Q: The target is a DUF6935 domain-containing protein from Bacillota: MSEITLNNLPKTLDELKAMPQAALTVPEEVAALTVAALALYPENPAETEKMLDFLRGPRPLNGIDKQFIRDRFRGKEYLMRSYLVGSTPENNYTPVQPYRVTVSENNYSRTQFVDGYLTLYVACSGADSPRPLKLRNKPSTGQWFLWEQQLLTGIRIPQVADPWA

The starting minibinder is: RHLSAEEFKRKLRELKERMEDVDDEDDFFRAQEEFFDLQDEFRDLAEEEDDEELLELLELFMEVLDEEEELFEYMDELRRRRRRRR

A: Every structure and outcome here is a computed prediction, not a measurement.

Q: Binder Glu33 hydrogen-bonds to target Gln112, binder Gln39 to target Gln150, and binder Asp76 to target Asp128 and Ser129, with a salt bridge to Arg131. Is Glu33→Tyr + Gln39→Asn + Asp76→Val an improvement?

A: No, a large predicted regression. The binder can no longer be placed reliably on the target. Valine cannot make aspartate's polar bonds, which may matter, but any of the edits could be responsible.

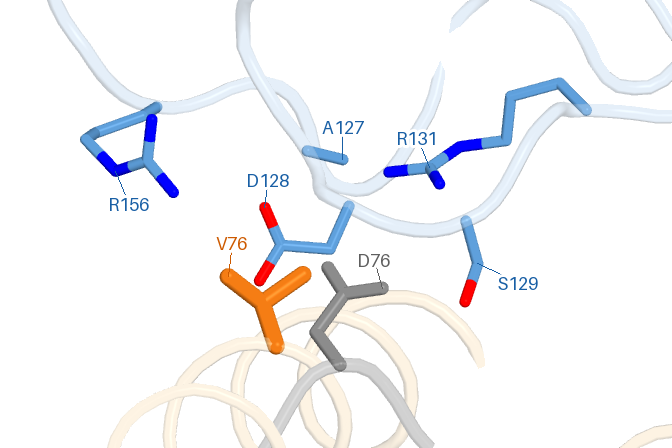
Asp76→Val, with the old side chain gray, the new one orange, and target Ala127, Asp128, Ser129, Arg131 and Arg156 blue. Here and below, any dashes link polar atoms that lie close in one sampled model; the text counts only contacts that most of the models share.

Q: Binder Met62 rests on target Phe68, binder Glu68 on target Gln150, and binder Arg30 has no lasting partner. Is binding up, down or flat after Arg30→Lys + Met62→Tyr + Glu68→Met?

A: Up, as predicted binding goes, making this the running best. Tyr62 packs against and hydrogen-bonds to target Asp71, Met68 only grazes Gln150, and Lys30 stays free. The tyrosine's new bond is a plausible contributor, though its effect isn't isolated.

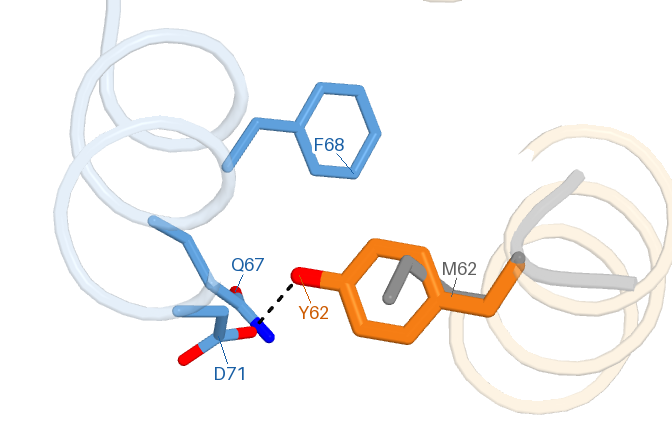
Met62→Tyr beside target Gln67, Phe68 and Asp71.

Q: Binder Arg79 lies against target Ser129. Any benefit from Arg79→Tyr?

A: Yes, a predicted benefit, and the edit is kept. Tyr79 spreads across target Asp128, Ser129 and Pro130. A flat ring probably covers this loop better than a flexible, charged chain.

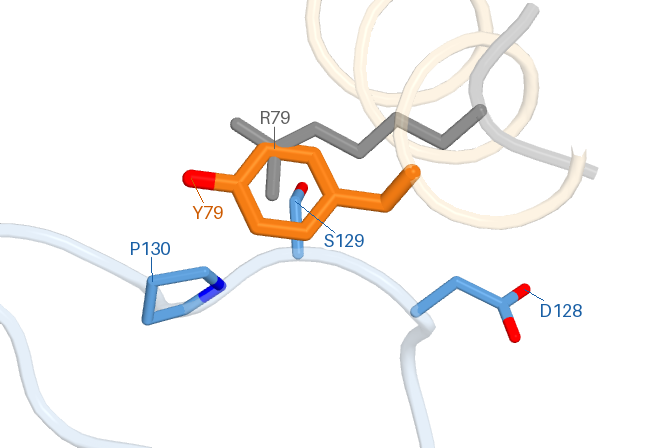
Arg79→Tyr beside target Asp128, Ser129 and Pro130.

Q: Binder Gln32 hydrogen-bonds to target Tyr121 and touches Pro132. Could Gln32→Phe strengthen binding?

A: No, it is predicted to weaken it. Phe32 touches target Pro132 and Gln150 but cannot keep the hydrogen bond, and the added packing apparently doesn't compensate.

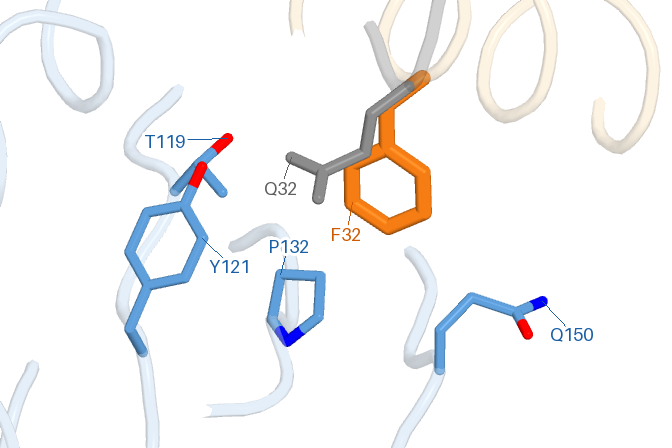
Gln32→Phe among target Thr119, Tyr121, Pro132 and Gln150.

Q: Binder Asp37 bonds to target Gln112 and Lys134, binder Glu47 to target Asn62, and binder Arg10 to nothing on the target. Does Arg10→Gln + Asp37→Ala + Glu47→Tyr bind better or worse than the running best?

A: Worse, in the prediction. None of the new residues holds a target contact. Losing two hydrogen bonds and the salt bridge to Lys134 is the likely cost.

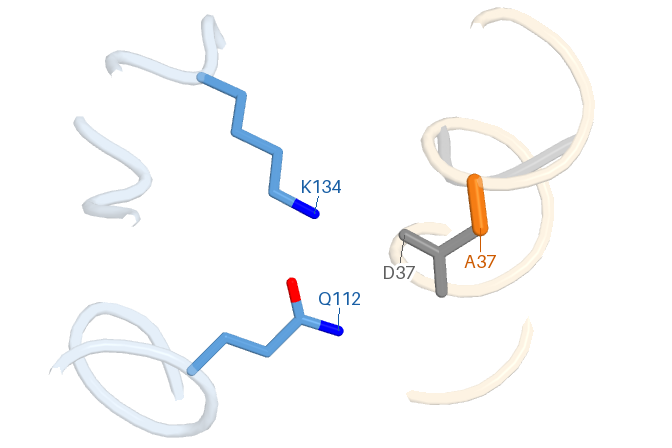
Asp37→Ala near target Gln112 and Lys134.

Q: Phe36, in the binder's second helix, nestles among target Pro132, Leu133, Lys134, Glu148, Gln149 and Gln150. Does Phe36→Tyr improve binding?

A: No, it is a predicted regression. Tyr36 loses Pro132, Leu133 and Gln149. Only a hydroxyl is added, which suggests that this site on the target's strands suits a longer, more polar ring poorly.

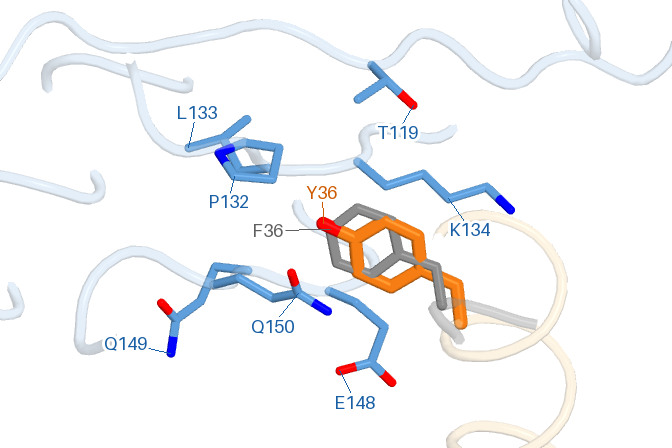
Phe36→Tyr amid target Pro132 to Lys134 and Glu148 to Gln150.

Q: Binder Leu58 touches target Ile64 and Phe68, while binder Leu54 has no steady partner. With Phe36 edited in its strand site too, which way does Phe36→Tyr + Leu54→Tyr + Leu58→Lys move binding?

A: Sharply down, by prediction. Tyr54 reaches target Ile64, Lys58 just brushes Gln67, and Tyr36 again misses Leu133 and Gln149. The drop exceeds that of Tyr36 alone, so the other edits seem to add a cost in this combination.

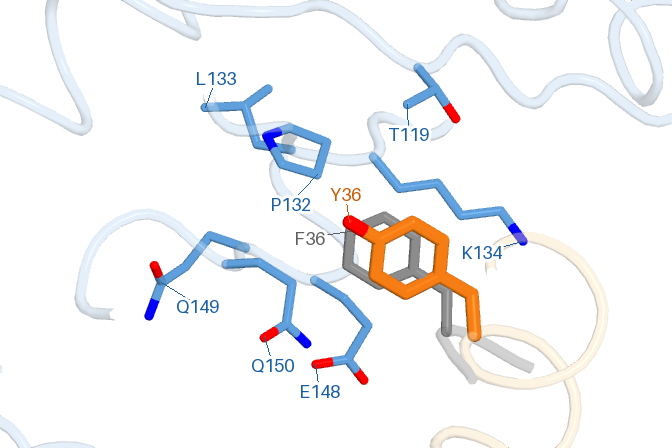
Phe36→Tyr with target Pro132, Leu133, Lys134, Glu148, Gln149 and Gln150.

Q: Phe72, in the binder's third helix, contacts target Arg131, Pro132, Gln150 and Thr153, and binder Asp37 pairs with target Lys134. Anything gained from Asp37→Ala + Phe72→Ile?

A: Nothing; it is a large predicted liability. Ala37 loses its partners and Ile72 keeps only Thr153. Isoleucine probably cannot span the surface that the ring covers, and the missing salt bridge may add to the loss.

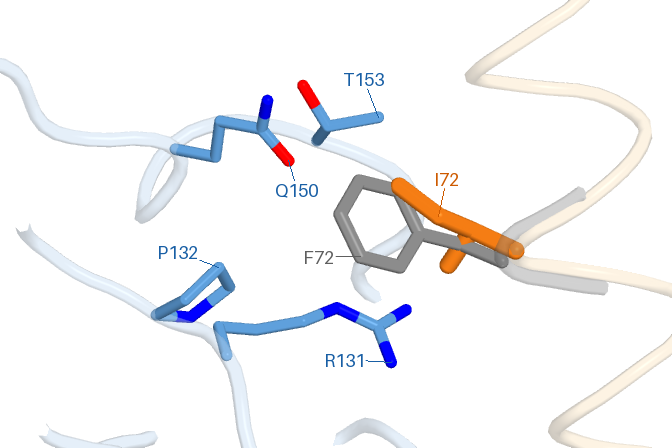
Phe72→Ile among target Arg131, Pro132, Gln150 and Thr153.

Q: Binder Leu57 makes no steady target contact, Leu58 meets target Ile64 and Phe68, and Leu65 skims target Gln150. Could Leu57→Ala + Leu58→Lys + Leu65→Gln boost binding?

A: No, it is expected to reduce it. Gln65 packs against target Phe68 and hydrogen-bonds to Arg72, while Ala57 and Lys58 hold no contacts. Trimming Leu57 might loosen the binder's own fold, but this design alone cannot separate the edits.

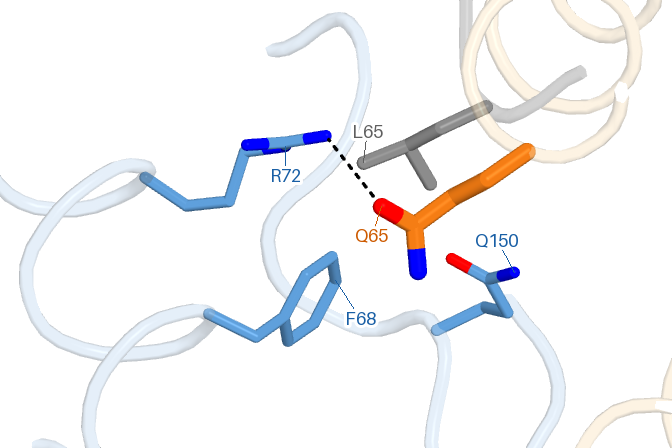
Leu65→Gln near target Phe68, Arg72 and Gln150.

Q: Binder Phe72 spans target Arg131, Pro132, Gln150 and Thr153, whereas binder Tyr74 is off the interface. Better or worse with Phe72→Ile + Tyr74→Ile?

A: Predicted binding is far worse. Ile72 retains Arg131 and Thr153 but gives up Pro132 and Gln150. That again points to the ring, although an indirect effect of Ile74 remains possible.

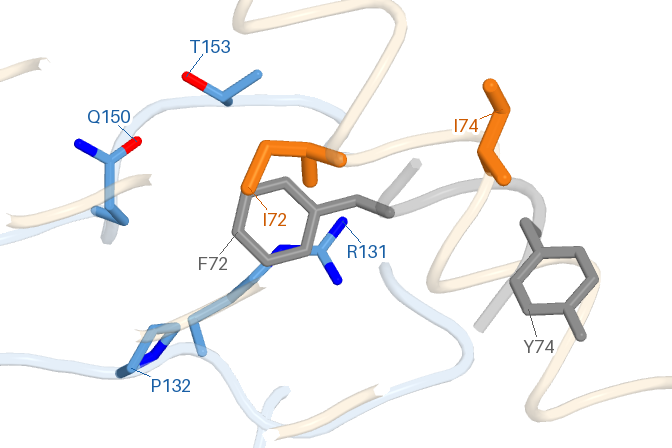
Phe72→Ile + Tyr74→Ile with target Arg131, Pro132, Gln150 and Thr153.

Q: Binder Phe29 sits against target Asn106, Tyr108 and Tyr121. Is Phe29→Leu an improvement?

A: No, a large predicted regression from a single edit. Leu29 still reaches both tyrosines but loses Asn106. Being hydrophobic seems insufficient here, and the tyrosines probably favor a broad aromatic partner.

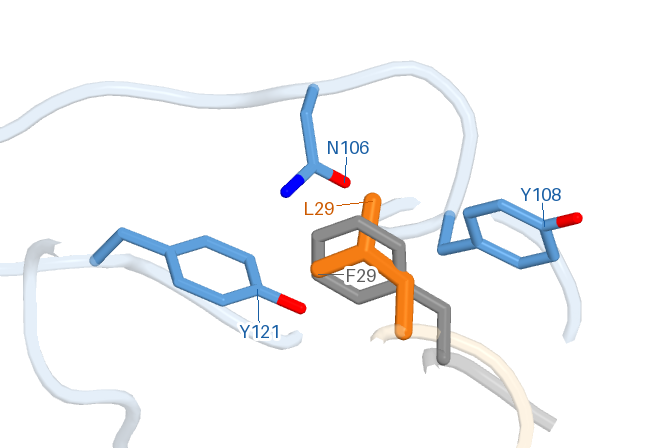
Phe29→Leu beside target Asn106, Tyr108 and Tyr121.

Q: Binder Asp40 forms a salt bridge with target Arg59 and lies by Trp147 and Glu148. With Phe29 also changed at the target's tyrosines, does binding rise, fall or hold after Phe29→Leu + Asp40→Ile?

A: It falls steeply in the prediction. Ile40 touches target Lys134, Trp147 and Glu148 but forfeits the salt bridge, and Leu29 loses target Tyr121. Leu29 alone already causes a large drop, so Ile40's share is unclear.

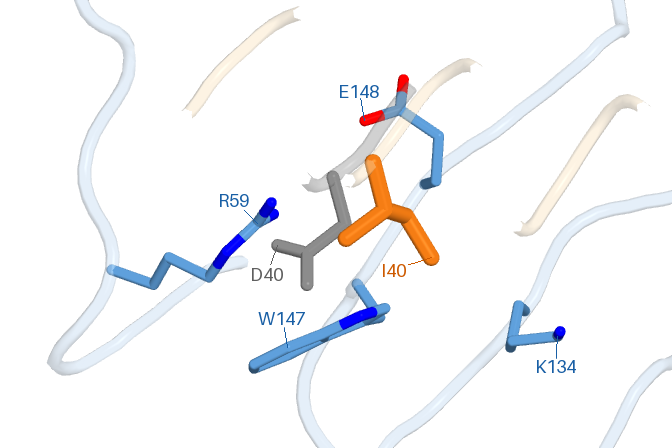
Asp40→Ile among target Arg59, Lys134, Trp147 and Glu148.

Q: Binder Phe36 fills the strand site, Arg43 bonds to target Asp65 and the Pro60 backbone, and Arg83 pairs with target Asp128. Any benefit from Phe36→Ile + Arg43→Lys + Arg83→Phe?

A: None; the predicted penalty is large. Ile36 keeps the same neighbors, Lys43 pairs with target Asp65 and Glu148 but leaves the Pro60 loop, and Phe83 has no partner. The arginines' lost bonds may matter, as may a poorer fit of isoleucine.

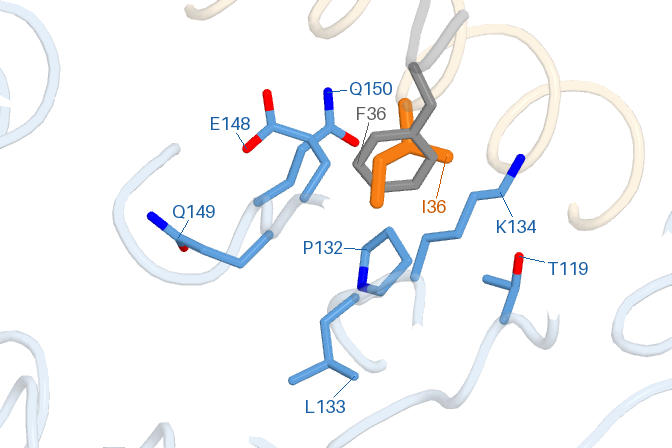
Phe36→Ile amid target Pro132 to Lys134 and Glu148 to Gln150.

Q: Binder Asp26 hydrogen-bonds to target Tyr108, Asp40 pairs with target Arg59, and Glu69 touches target Thr153. Could Asp26→Asn + Asp40→Glu + Glu69→Val tighten binding?

A: No, modelled binding weakens. Asn26 hardly reaches Tyr108, Val69 stays on Thr153, and Glu40 hydrogen-bonds to target Trp147 but loses Arg59. That salt bridge may depend on side-chain length as well as charge.

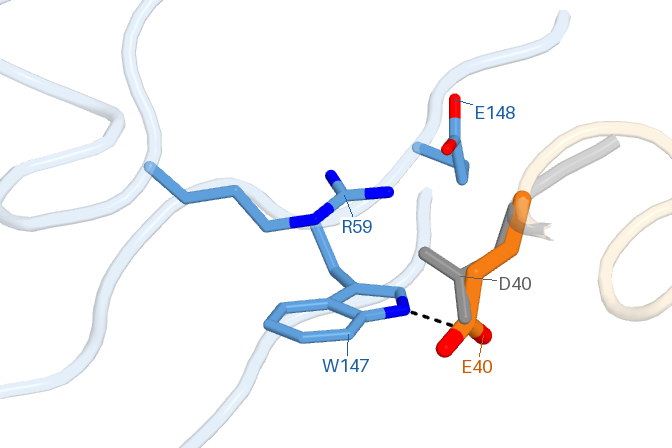
Asp40→Glu near target Arg59, Trp147 and Glu148.

Q: Binder Leu58 leans on target Ile64 and Phe68, Phe72 on the patch around target Pro132, and Tyr79 on the target's Ser129 loop. Does Leu58→His + Phe72→Asn + Tyr79→Asn leave binding better or worse?

A: Far worse, by prediction. His58 hydrogen-bonds to target Gln67, but Asn72 keeps only target Arg131 and Asn79 leaves the loop. Small polar side chains probably cannot replace the packing of two rings.

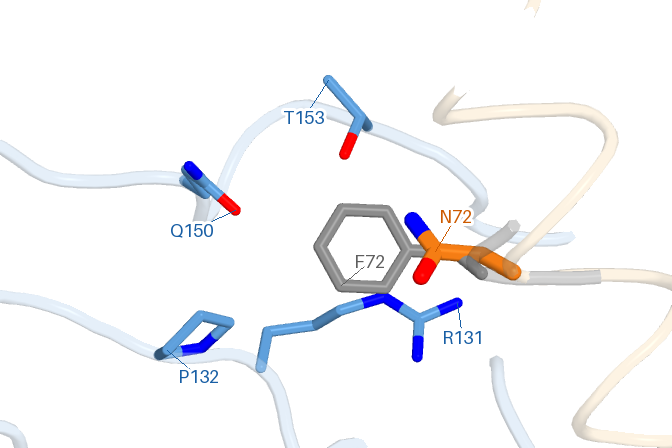
Phe72→Asn among target Arg131, Pro132, Gln150 and Thr153.

Q: Binder Leu58 contacts target Ile64 and Phe68, and binder Leu65 only grazes target Gln150. Is Leu58→Lys + Leu65→Gln an improvement?

A: Yes, a predicted improvement, and it becomes the running best. Lys58 keeps Ile64, while Gln65 rests on Phe68 and hydrogen-bonds to target Gln150 and Thr153. An amide probably suits these polar neighbors better than leucine. The same pair loses when Leu57→Ala accompanies it, which implicates that alanine, perhaps through the binder's own packing.

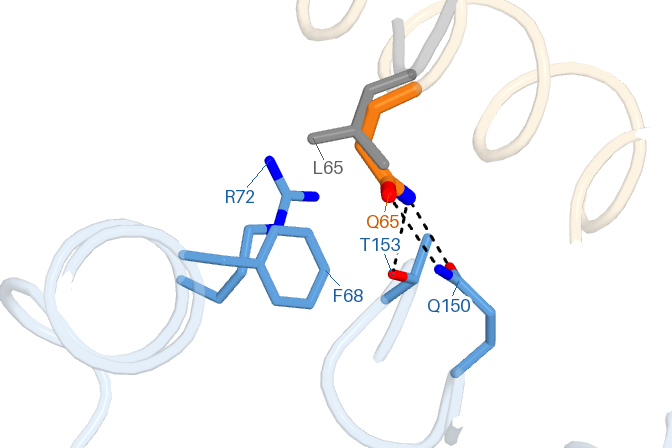
Leu65→Gln with target Phe68, Arg72, Gln150 and Thr153.

Q: Binder Phe29 meets the target's tyrosines, Phe36 its strands, and Asp37 its Gln112 and Lys134. Up, down or flat after Phe29→Leu + Phe36→Tyr + Asp37→Ala?

A: Far down, in the prediction. Leu29 keeps only target Tyr108, Tyr36 only target Pro132 and Gln150, and Ala37 nothing. The second helix seems to lose several neighboring holds at once.

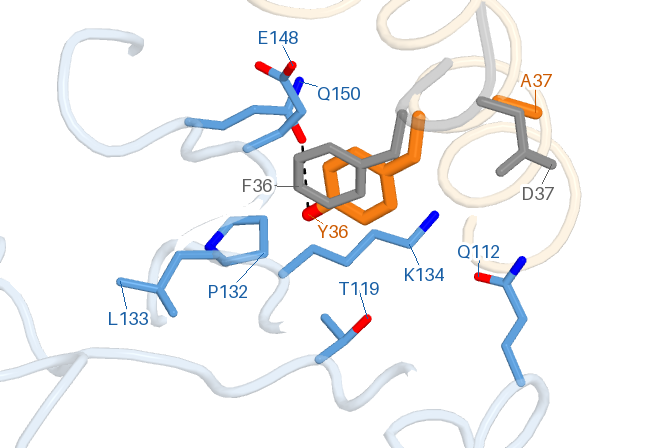
Phe36→Tyr + Asp37→Ala with target Gln112, Pro132, Lys134, Glu148 and Gln150.

Q: In the running best, binder Phe36 still touches target Pro132 to Lys134 and Glu148 to Gln150. Any benefit from Phe36→Tyr alone on this background?

A: None; it is a large predicted liability. Tyr36 gains a hydrogen bond to the Pro132 backbone but loses Leu133 and Gln149, while binder Tyr62 and Gln65 lose their bonds to target Asp71 and Gln150, respectively. The new bond apparently cannot repay the disturbed fit.

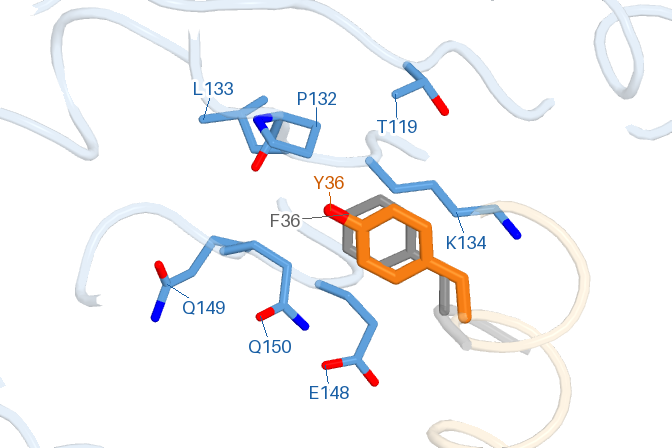
Phe36→Tyr near target Thr119, Pro132 to Lys134 and Glu148 to Gln150.

Q: Which design is best overall?

A: The one carrying Arg30→Lys + Leu58→Lys + Met62→Tyr + Leu65→Gln + Glu68→Met + Arg79→Tyr. It is predicted to bind far better than the start, with a confidently modelled interface.

Its sequence is: RHLSAEEFKRKLRELKERMEDVDDEDDFFKAQEEFFDLQDEFRDLAEEEDDEELLELKELFYEVQDEMEELFEYMDELYRRRRRRR

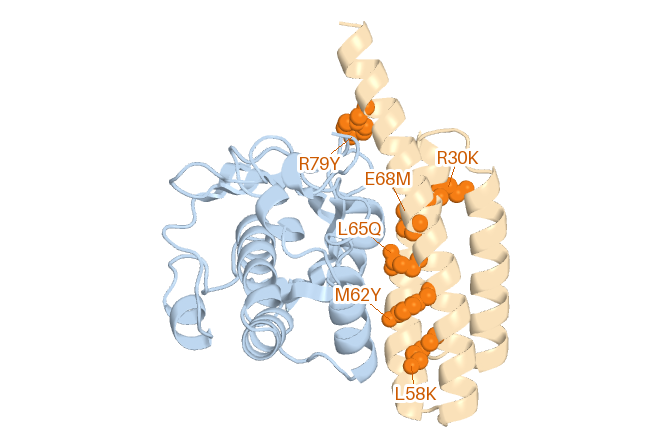
The final complex, with the target pale blue, the binder pale orange and side chains that differ from the start as orange spheres.

Q: What does this target want from a binder?

A: The predictions favor phenylalanine at binder position 29, against target Tyr108 and Tyr121, and at 36, on the strands around target Leu133 and Gln149. Single edits support both. Binder Phe72, by target Pro132, also looks important, though it only changes alongside other edits.

Around those rings, they favor polar side chains matched to their neighbors: binder Gln32 to target Tyr121 and, on evidence from combined edits, binder Asp37, Asp40, Arg43 and Asp76 to target Lys134, Arg59, Asp65 and Arg131, respectively. The predicted gains center on the third helix, with Tyr79 over the target's Ser129 loop and, less certainly, hydrogen bonds from Tyr62 and Gln65.

They argue against shrinking the phenylalanines, adding a hydroxyl at 36, stripping out salt bridges, or cutting binder Leu57 down to alanine, even though it has no steady contact with the target.